Researcher: The target is bacterial 4-oxalocrotonate tautomerase: MPFVNIRIVKEVIAADPAGKKADIAKKVTAAIMDATGLSNDDVWVVFEEVNARDWYVGGTDVETLRKG

The starting antibody Fv, numbered sequentially along each chain, is: VH: DVQLKQSGSSLVQPSQSLSVTCTVSGFSLTDYSVHWVRQSPGKGLEWLGVIFAGGRLLYNAAFISRLSITKDNSKSQVFFKMNSLQARDTAIYYCARESISRFFFIRIDYWGQGTSVTVSS VL: DIQVTQTPSSLSASLGGKVTITCKTSQDIENYVAWYQHKPGKGPRLLIHYTDFLEPGIPSRFSGSGSGRDYSFSISNLEPEDIATYYCLQYHDGFTFGGGTKLEIK

Predicted starting complex, target first:
Amino acid sequence: MPFVNIRIVKEVIAADPAGKKADIAKKVTAAIMDATGLSNDDVWVVFEEVNARDWYVGGTDVETLRKG
Amino acid sequence: DVQLKQSGSSLVQPSQSLSVTCTVSGFSLTDYSVHWVRQSPGKGLEWLGVIFAGGRLLYNAAFISRLSITKDNSKSQVFFKMNSLQARDTAIYYCARESISRFFFIRIDYWGQGTSVTVSS
Amino acid sequence: DIQVTQTPSSLSASLGGKVTITCKTSQDIENYVAWYQHKPGKGPRLLIHYTDFLEPGIPSRFSGSGSGRDYSFSISNLEPEDIATYYCLQYHDGFTFGGGTKLEIK
Repeated sequence: MPFVNIRIVKEVIAADPAGKKADIAKKVTAAIMDATGLSNDDVWVVFEEVNARDWYVGGTDVETLRKG
Repeated sequence: DVQLKQSGSSLVQPSQSLSVTCTVSGFSLTDYSVHWVRQSPGKGLEWLGVIFAGGRLLYNAAFISRLSITKDNSKSQVFFKMNSLQARDTAIYYCARESISRFFFIRIDYWGQGTSVTVSS
Repeated sequence: DIQVTQTPSSLSASLGGKVTITCKTSQDIENYVAWYQHKPGKGPRLLIHYTDFLEPGIPSRFSGSGSGRDYSFSISNLEPEDIATYYCLQYHDGFTFGGGTKLEIK
């Protein structure tokens, strides 16, 4: 069964974390169903929220990159 | 140039509906979310709702029963409708753009000129 | 719903002075707070987002700070153009403006 693991910086889903995750999960599930013919229950989506200070790009965390 | 231009001022009878059109330029409604906010003499700024770039809606719970936000991406227009207006709904109504800057800053940065709405007593 | 209490509701201060406005929230908002300036006849203007990040073009005499449930906004070296109503906005869960602070300069 397809397993989708989504890591996301928490601010991207700010203001509506539960609603935004539900919407993403629904659309990702629909995309996989459309492409493969699998049923709704065959697609699993898991979110892992990450703080900007724990997200690094080229050795520098996103909180630091936001300042520059 | 980013601009949000709103339809003009309205005088509304009690219990009737308000409609405001926000026409945007300098950006696409498929890429940016649009918020509605009002300013009333008694409460200052009050957030009403948002239509996200993908079309999903989030409304202030106090208004959800009377509020409808829709858009037409091809016309670059966002439509605000509020039903059952009363005197307390007299306010200036604004549309505003939400953007996400590089590295995921969420900002409500550009605002329309405002639409003054008066509900006669 | 997240409750936002902004104090004071009005301020009177001298040119060149400093003022501080506070917003307290009913729960931890993880620094998801913005500050707006609102003048009559114009749309609100974003000054600061994510607690202390100044918008481009905003003078450094505007500043923000805070964490958890307690956030502050300050204007130093007050100028006549700073006469306005100021609002905080929490955007951690939903969107909630503070009640506003009218600033007057004597």

Modeller: All structures and binding outcomes here are computed predictions, with no experiment behind them.

Researcher: What happens with heavy-chain Leu58→Tyr / light-chain Gly94→Arg?

Modeller: The pair is predicted to weaken binding, so the starting design remains the reference. There, Leu58 in CDR-H2 rests against target Asp16, and Gly94 in CDR-L3 forms a backbone hydrogen bond with target Ala15. The variant cannot be placed reliably. Larger side chains may crowd this target loop, but either swap could be responsible.

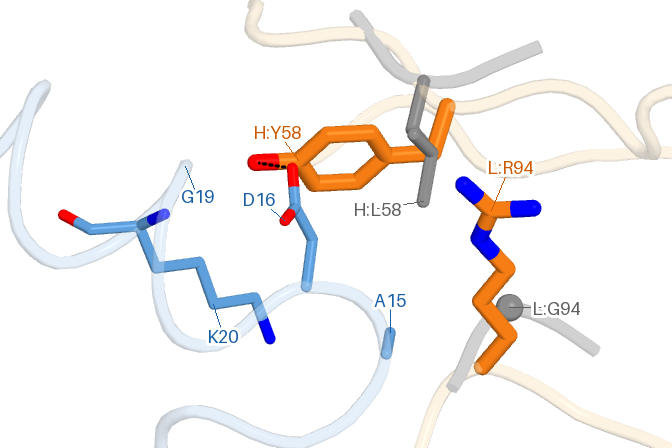
Heavy-chain Leu58→Tyr / light-chain Gly94→Arg near target Ala15, Asp16, Gly19 and Lys20, with old side chains gray, new ones orange and target residues blue. Each close-up shows one of several predicted models, with close polar atoms joined by dashes; the text goes by what most predictions agree on, which may be fewer bonds.

Researcher: And heavy-chain Ser33→Asp / Phe52→Tyr?

Modeller: This variant outperforms in silico and becomes the reference. Phe52 in CDR-H2 lies against target Lys20. Tyrosine keeps that contact, also touches target Asp16 and hydrogen-bonds to it, while heavy-chain Arg56 loses its contact with Lys20. Position 33 in CDR-H1 has no consistent partner before or after. A hydroxyl suited to a carboxylate is a plausible explanation, though the swaps are not separated.

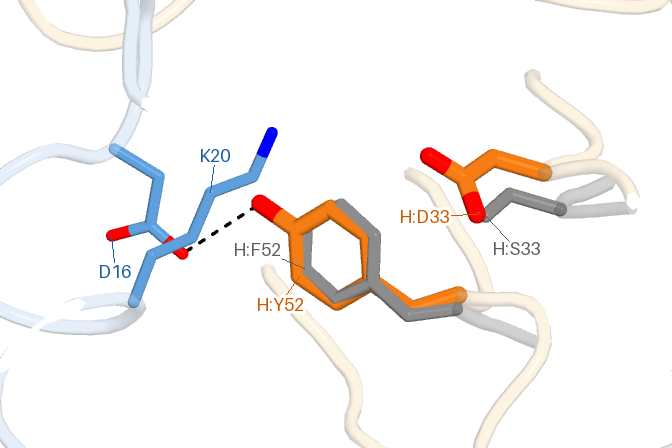
Heavy-chain Ser33→Asp / Phe52→Tyr with target Asp16 and Lys20.

Researcher: What about heavy-chain Tyr52→Arg / light-chain Tyr50→His / Phe95→Gly?

Modeller: They are predicted to destabilize the complex severely and are dropped. In the reference, Tyr52 engages target Asp16 and Lys20, Tyr50 in CDR-L2 grazes target Glu11 and Glu63, and Phe95 in CDR-L3 covers target Ala15. No dependable pose emerges for the variant. Arginine could bring positive charge beside Lys20, and glycine leaves no side chain to cover Ala15, but these are only inferences.

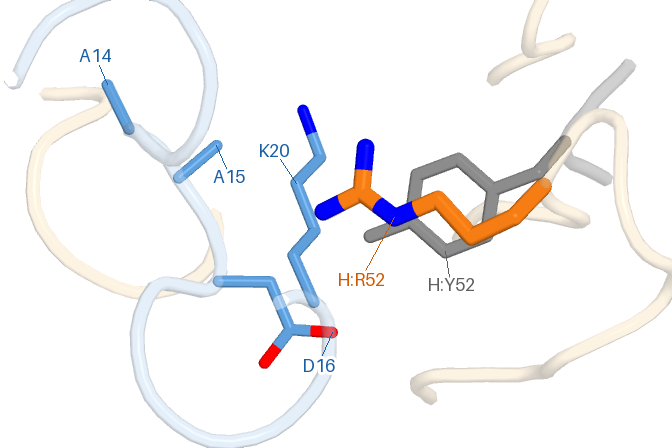
Heavy-chain Tyr52→Arg with target Ala14, Ala15, Asp16 and Lys20.

Researcher: How does light-chain Gly94→Ser do alone?

Modeller: It is predicted to be harmless but brings no clear gain, so the reference keeps glycine. Serine makes the same hydrogen bond to target Ala15. That bond joins backbone to backbone, which probably explains why a small side chain can be added without disturbing it.

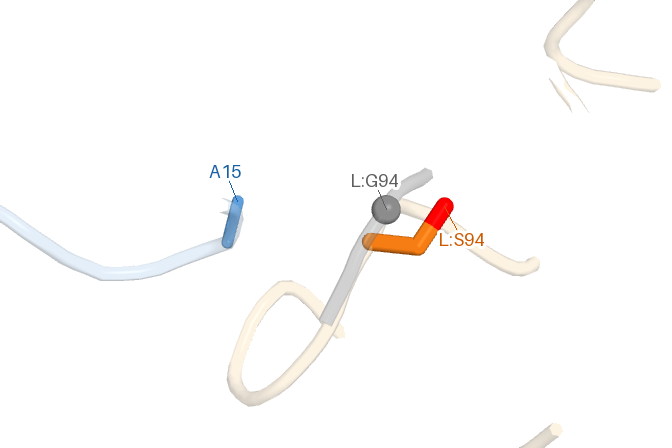
Light-chain Gly94→Ser beside target Ala15.

Researcher: What do heavy-chain Phe103→Val / Ile106→Val do?

Modeller: Predicted binding is about the same, and the reference stands. Both sit in CDR-H3. Like phenylalanine, Val103 contacts target Leu65 and Arg66 and hydrogen-bonds to Arg66 through its backbone. Val106 keeps isoleucine's contact with target Glu11 and adds a backbone hydrogen bond to it. Smaller hydrophobic residues seem adequate here, at least together.

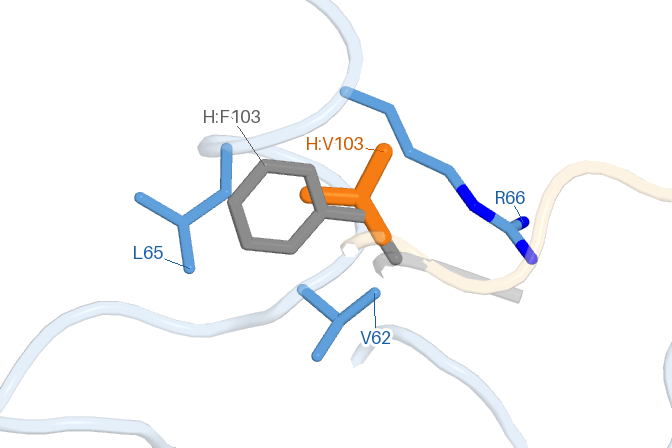
Heavy-chain Phe103→Val with target Val62, Leu65 and Arg66.

Researcher: And heavy-chain Glu98→Tyr / Phe104→Gln / Ile106→Arg?

Modeller: This CDR-H3 variant underperforms in silico and is set aside. Phe104 fits against a hydrophobic patch of target Val9, Val12 and Val62, whereas glutamine reaches only Val12. Arg106 trades isoleucine's contact with target Glu11 for a hydrogen bond to the Val12 backbone, and comes close to the like charge of target Lys20. Neither residue at 98 holds a steady contact. Lost hydrophobic burial and charge repulsion may both contribute.

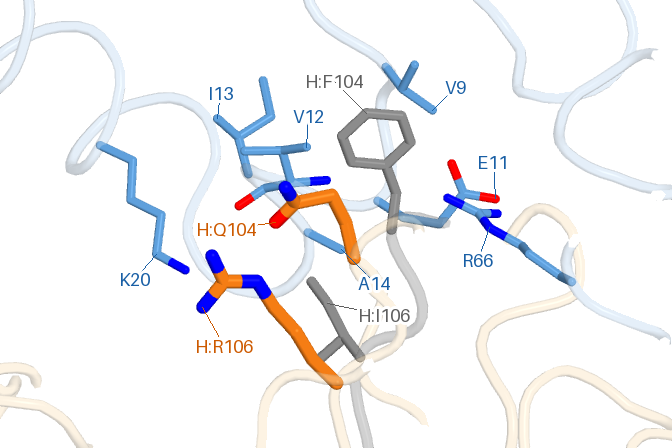
Heavy-chain Phe104→Gln / Ile106→Arg with target Val9, Glu11, Val12, Ile13, Ala14, Lys20 and Arg66.

Researcher: How do light-chain Phe53→Gln / Phe95→Val fare?

Modeller: They are predicted to be harmful, so both phenylalanines stay. Phe53 in CDR-L2 lies along target Arg66 and Lys67, and Phe95 against target Ala15. The variant's placement is too uncertain to read new contacts. A flat ring suits long basic side chains, and valine may be too short to cover Ala15, though neither effect is isolated.

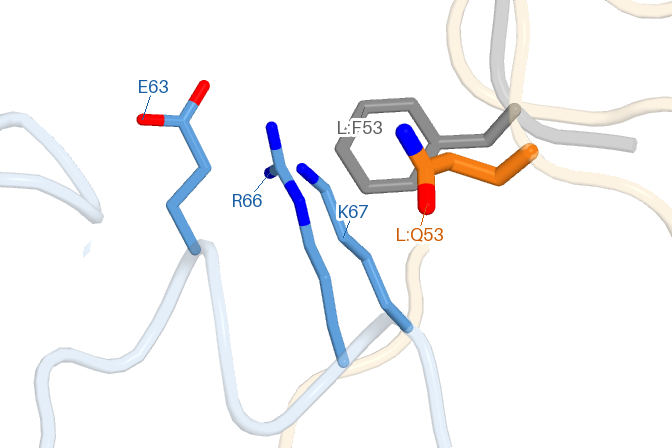
Light-chain Phe53→Gln with target Glu63, Arg66 and Lys67.

Researcher: What about heavy-chain Phe105→Tyr / light-chain His92→Asp / Phe95→Tyr?

Modeller: The set is predicted to be neutral and is not adopted. Tyr105 in CDR-H3 contacts target Arg66 as phenylalanine does, and Tyr95 still covers target Ala15. Asp92 in CDR-L3 keeps histidine's backbone hydrogen bond to Ala15. With the rings preserved and that bond made by the main chain, the target probably sees much the same surface.

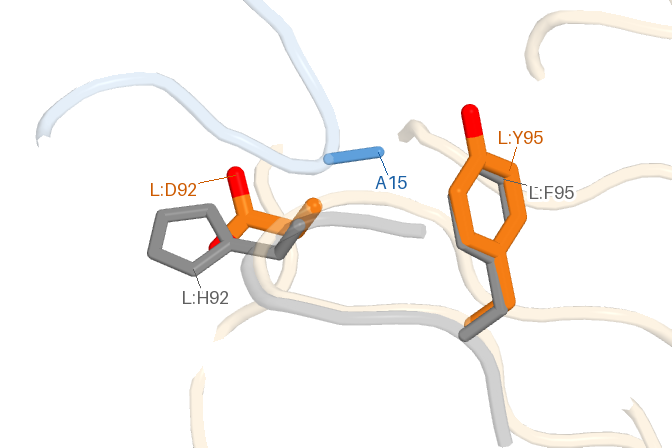
Light-chain His92→Asp / Phe95→Tyr around target Ala15.

Researcher: And heavy-chain Phe103→His / Phe104→Met / Ile106→Phe?

Modeller: These swaps are predicted to weaken binding and are discarded. In the reference, Phe103 meets target Leu65 and Arg66, Phe104 the valine patch, and Ile106 target Glu11. The variant has no trustworthy pose. Histidine is more polar, methionine more flexible and phenylalanine bulkier than the residues they replace, so any of them might spoil the fit of CDR-H3.

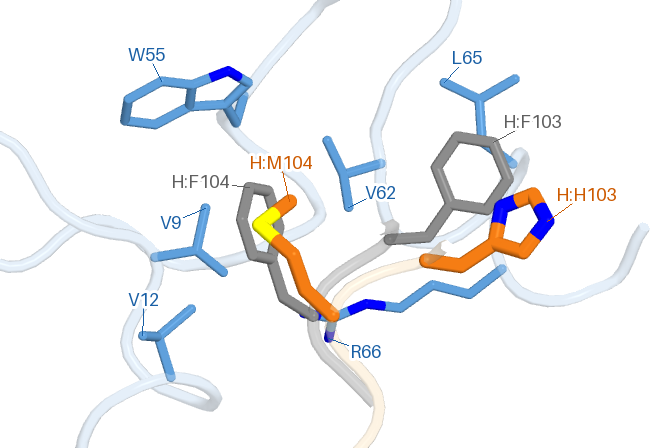
Heavy-chain Phe103→His / Phe104→Met with target Val9, Val12, Trp55, Val62, Leu65 and Arg66.

Researcher: What comes of heavy-chain Arg56→Lys / light-chain Tyr50→Phe?

Modeller: The variant underperforms badly in silico, leaving the reference as it is. Arg56 in CDR-H2 forms a salt bridge with target Asp16 and touches target Gly19 and Asp23, while Tyr50 only brushes target Glu11 and Glu63. The variant cannot be positioned with confidence. Lysine keeps the charge but changes its geometry, and phenylalanine lacks a hydroxyl that could serve those glutamates. The contacts do not explain so large a drop.

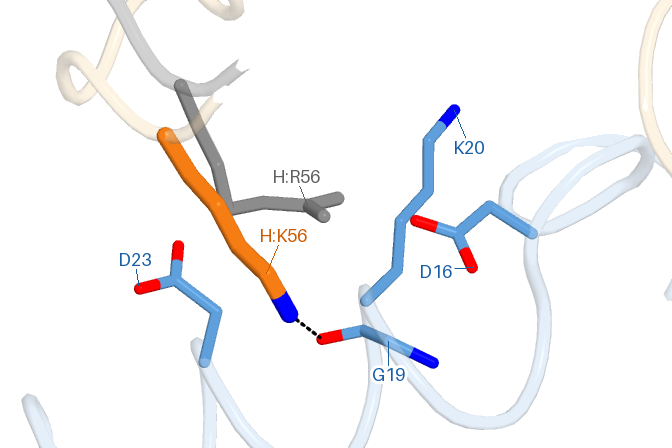
Heavy-chain Arg56→Lys with target Asp16, Gly19, Lys20 and Asp23.

Researcher: How about heavy-chain Tyr52→His?

Modeller: It is predicted to be very harmful, and tyrosine stays. Tyr52 hydrogen-bonds to target Asp16 and lies against both Asp16 and Lys20, whereas histidine yields no reliable complex. This single swap shows how sensitive the position is. Since phenylalanine also supports a pose, the larger, less polar ring probably matters as well as the hydroxyl.

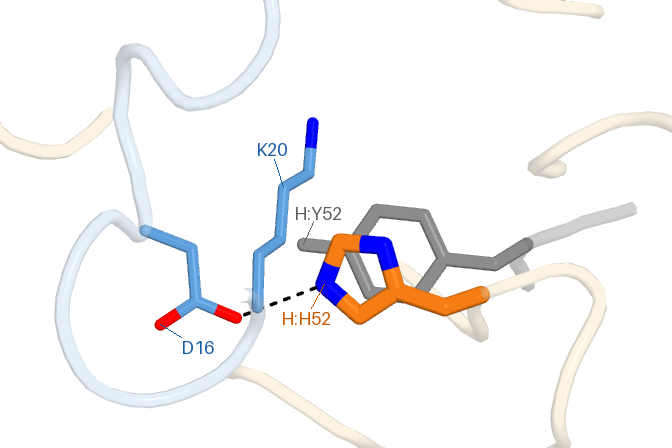
Heavy-chain Tyr52→His with target Asp16 and Lys20.

Researcher: And heavy-chain Leu58→Tyr by itself?

Modeller: Alone, it is predicted to destabilize the complex, so Leu58 remains. Leucine sits against target Asp16, and with tyrosine the pose is unresolved. The compact aliphatic side chain may simply fit better. This swap could account for the earlier loss alongside light-chain Gly94→Arg, which leaves that arginine's own effect unknown.

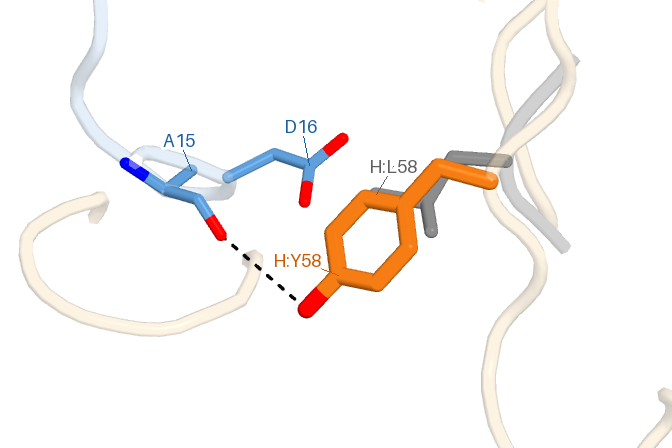
Heavy-chain Leu58→Tyr beside target Ala15 and Asp16.

Researcher: What does light-chain Glu30→Tyr do?

Modeller: It underperforms in silico and is not kept. Glu30 in CDR-L1 forms a salt bridge with target Lys10, which uncharged tyrosine cannot reproduce, and the variant's pose is uncertain. Losing that pairing is a likely cost, though the added bulk could also matter.

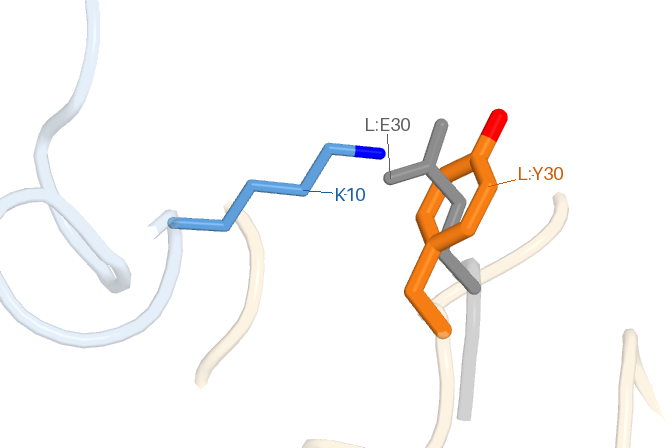
Light-chain Glu30→Tyr with target Lys10.

Researcher: What about heavy-chain Arg56→Leu / light-chain Asn31→Lys / Gly94→Ser?

Modeller: Together they are predicted to strengthen binding greatly, and this becomes the reference. Position 56 gives up its salt bridge with target Asp16 and its contact with Gly19. Leucine instead lies against Ala22 and Asp23 on the target helix, with a backbone hydrogen bond to Asp23. Position 31 in CDR-L1 has no stable contact either way, and Ser94 keeps the backbone bond to target Ala15.

Researcher: Does the rest of the interface change?

Modeller: Yes. Heavy-chain Thr30 gains a backbone hydrogen bond to target Lys27, and heavy-chain Asp33 gains a salt bridge with target Lys20, although it also nears the like-charged Asp23. On the light chain, Glu30 loses target Lys10, Phe53 loses Lys67, and His92 loses its bond to Ala15. Leucine may let the heavy chain settle against the helix. Ser94 alone is neutral in the earlier reference, but Leu56 and Lys31 are not separated.

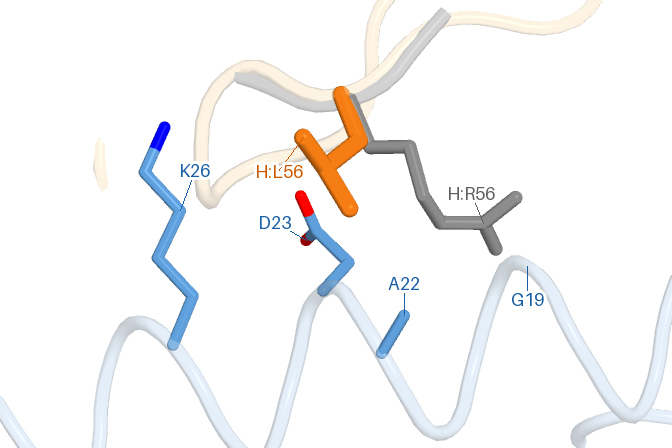
Heavy-chain Arg56→Leu with target Gly19, Ala22, Asp23 and Lys26, the earlier binder superimposed on the variant's pose.

Researcher: And heavy-chain Leu58→Tyr / light-chain Phe53→Lys on this reference?

Modeller: The pair is predicted to be harmful and is dropped. Tyr58 still touches target Asp16 and Lys53 still touches target Arg66, so the contacts alone do not explain the loss. Lysine beside arginine could be unfavorable, but Tyr58 appears in every such comparison at position 58 and is harmful alone in the earlier reference, so it may suffice.

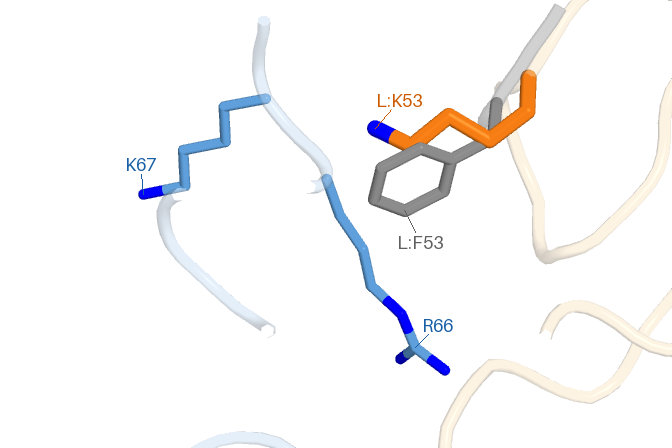
Light-chain Phe53→Lys with target Arg66 and Lys67.

Researcher: How does heavy-chain Ser101→Asp fare?

Modeller: It is predicted to be helpful, and the reference now carries it. Neither serine nor aspartate at this CDR-H3 position touches the target consistently, so direct contacts offer no explanation. An effect on loop shape or overall charge is possible but speculative.

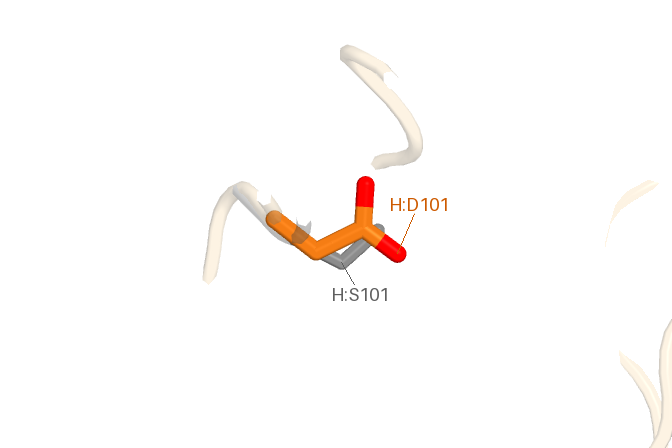
Heavy-chain Ser101→Asp, with no target residue near enough to be drawn.

Researcher: What about light-chain Ser94→Ala / Phe95→Met?

Modeller: This variant outperforms in silico and takes over as the reference. Ala94 keeps the backbone hydrogen bond to target Ala15, and Met95 covers Ala15 in place of the ring. Heavy-chain Ile106 and light-chain Tyr91 gain contact with target Ala14, while the salt bridge to target Lys20 passes from heavy-chain Asp33 to Glu98. Flexible methionine beside a small alanine may let the target loop seat more snugly, though neither swap can be credited alone.

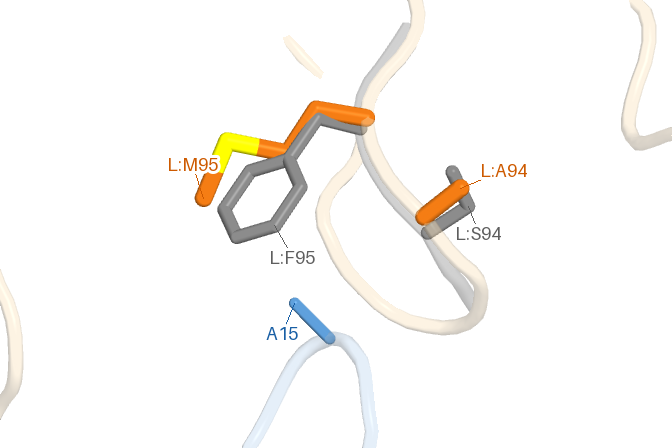
Light-chain Ser94→Ala / Phe95→Met around target Ala15.

Researcher: And heavy-chain Asp31→Trp / Leu56→Arg?

Modeller: They are predicted to weaken binding sharply, so the reference holds. Asp31 in CDR-H1 just grazes target Lys27, while Leu56 rests on target Ala22, Asp23 and Lys26 and hydrogen-bonds to Asp23 through its backbone. No convincing pose remains. Arginine is accommodated in the earlier designs but may clash with Lys26 in this arrangement, and bulky tryptophan could equally be responsible.

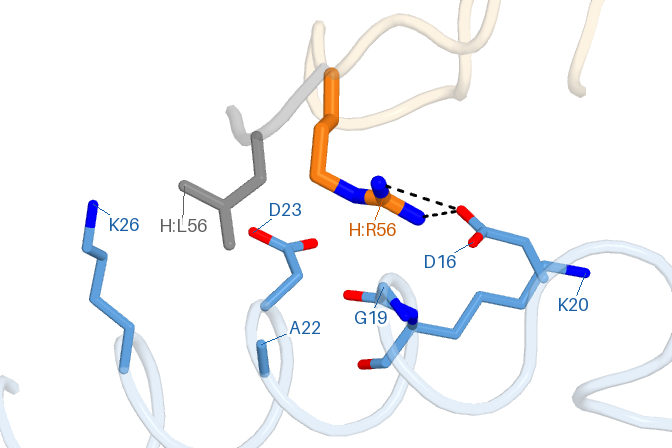
Heavy-chain Leu56→Arg with target Asp16, Gly19, Lys20, Ala22, Asp23 and Lys26.

Researcher: Which design is best overall?

Modeller: The one with heavy-chain Ser33→Asp / Phe52→Tyr / Arg56→Leu / Ser101→Asp and light-chain Asn31→Lys / Gly94→Ala / Phe95→Met. It far outperforms the start in silico, and its interface is predicted with confidence. Its sequence is: VH: DVQLKQSGSSLVQPSQSLSVTCTVSGFSLTDYDVHWVRQSPGKGLEWLGVIYAGGLLLYNAAFISRLSITKDNSKSQVFFKMNSLQARDTAIYYCARESIDRFFFIRIDYWGQGTSVTVSS VL: DIQVTQTPSSLSASLGGKVTITCKTSQDIEKYVAWYQHKPGKGPRLLIHYTDFLEPGIPSRFSGSGSGRDYSFSISNLEPEDIATYYCLQYHDAMTFGGGTKLEIK

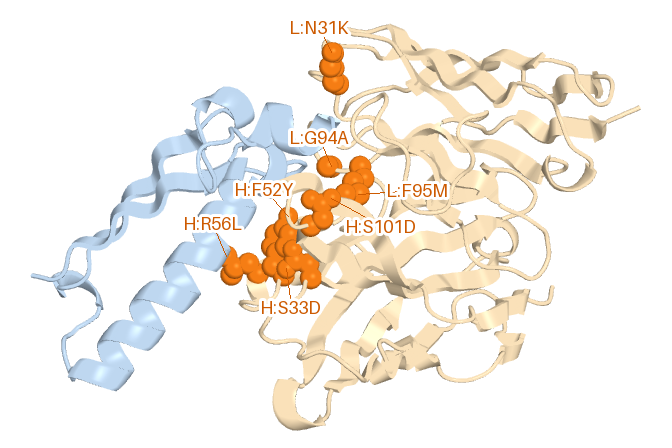
The whole final complex, with the target pale blue, the binder pale orange and side chains that differ from the start as orange spheres.

Researcher: So what does this target want from a binder?

Modeller: On the heavy chain, the predictions favor Tyr52 against target Asp16 and Lys20, Leu58 beside Asp16, and Leu56 along the helix at Ala22, Asp23 and Lys26, supported by backbone hydrogen bonds from positions 54 to 56. An acidic partner for Lys20 recurs in the later references, finally Glu98. In CDR-H3, they favor Phe104 on target Val9, Val12, Trp55 and Val62, hydrophobic residues at 103 and 106, an aromatic at 105 and, for unclear reasons, Asp101.

On the light chain, they favor a small residue at 94, with the backbones of 91 and 94 bonding to target Ala15 and Met95 covering it. Tyr32 and Tyr50 meet target Glu11, and Phe53 lies along Arg66.

The clearest swaps to avoid, each predicted to be harmful alone, are heavy-chain Tyr52→His, heavy-chain Leu58→Tyr and light-chain Glu30→Tyr, though Glu30's salt bridge is absent from the final pose. Combined swaps also argue, less firmly, against a polar residue on the valine patch, positive charge near target Lys20, Lys26 or Arg66, and a short side chain at light-chain 95.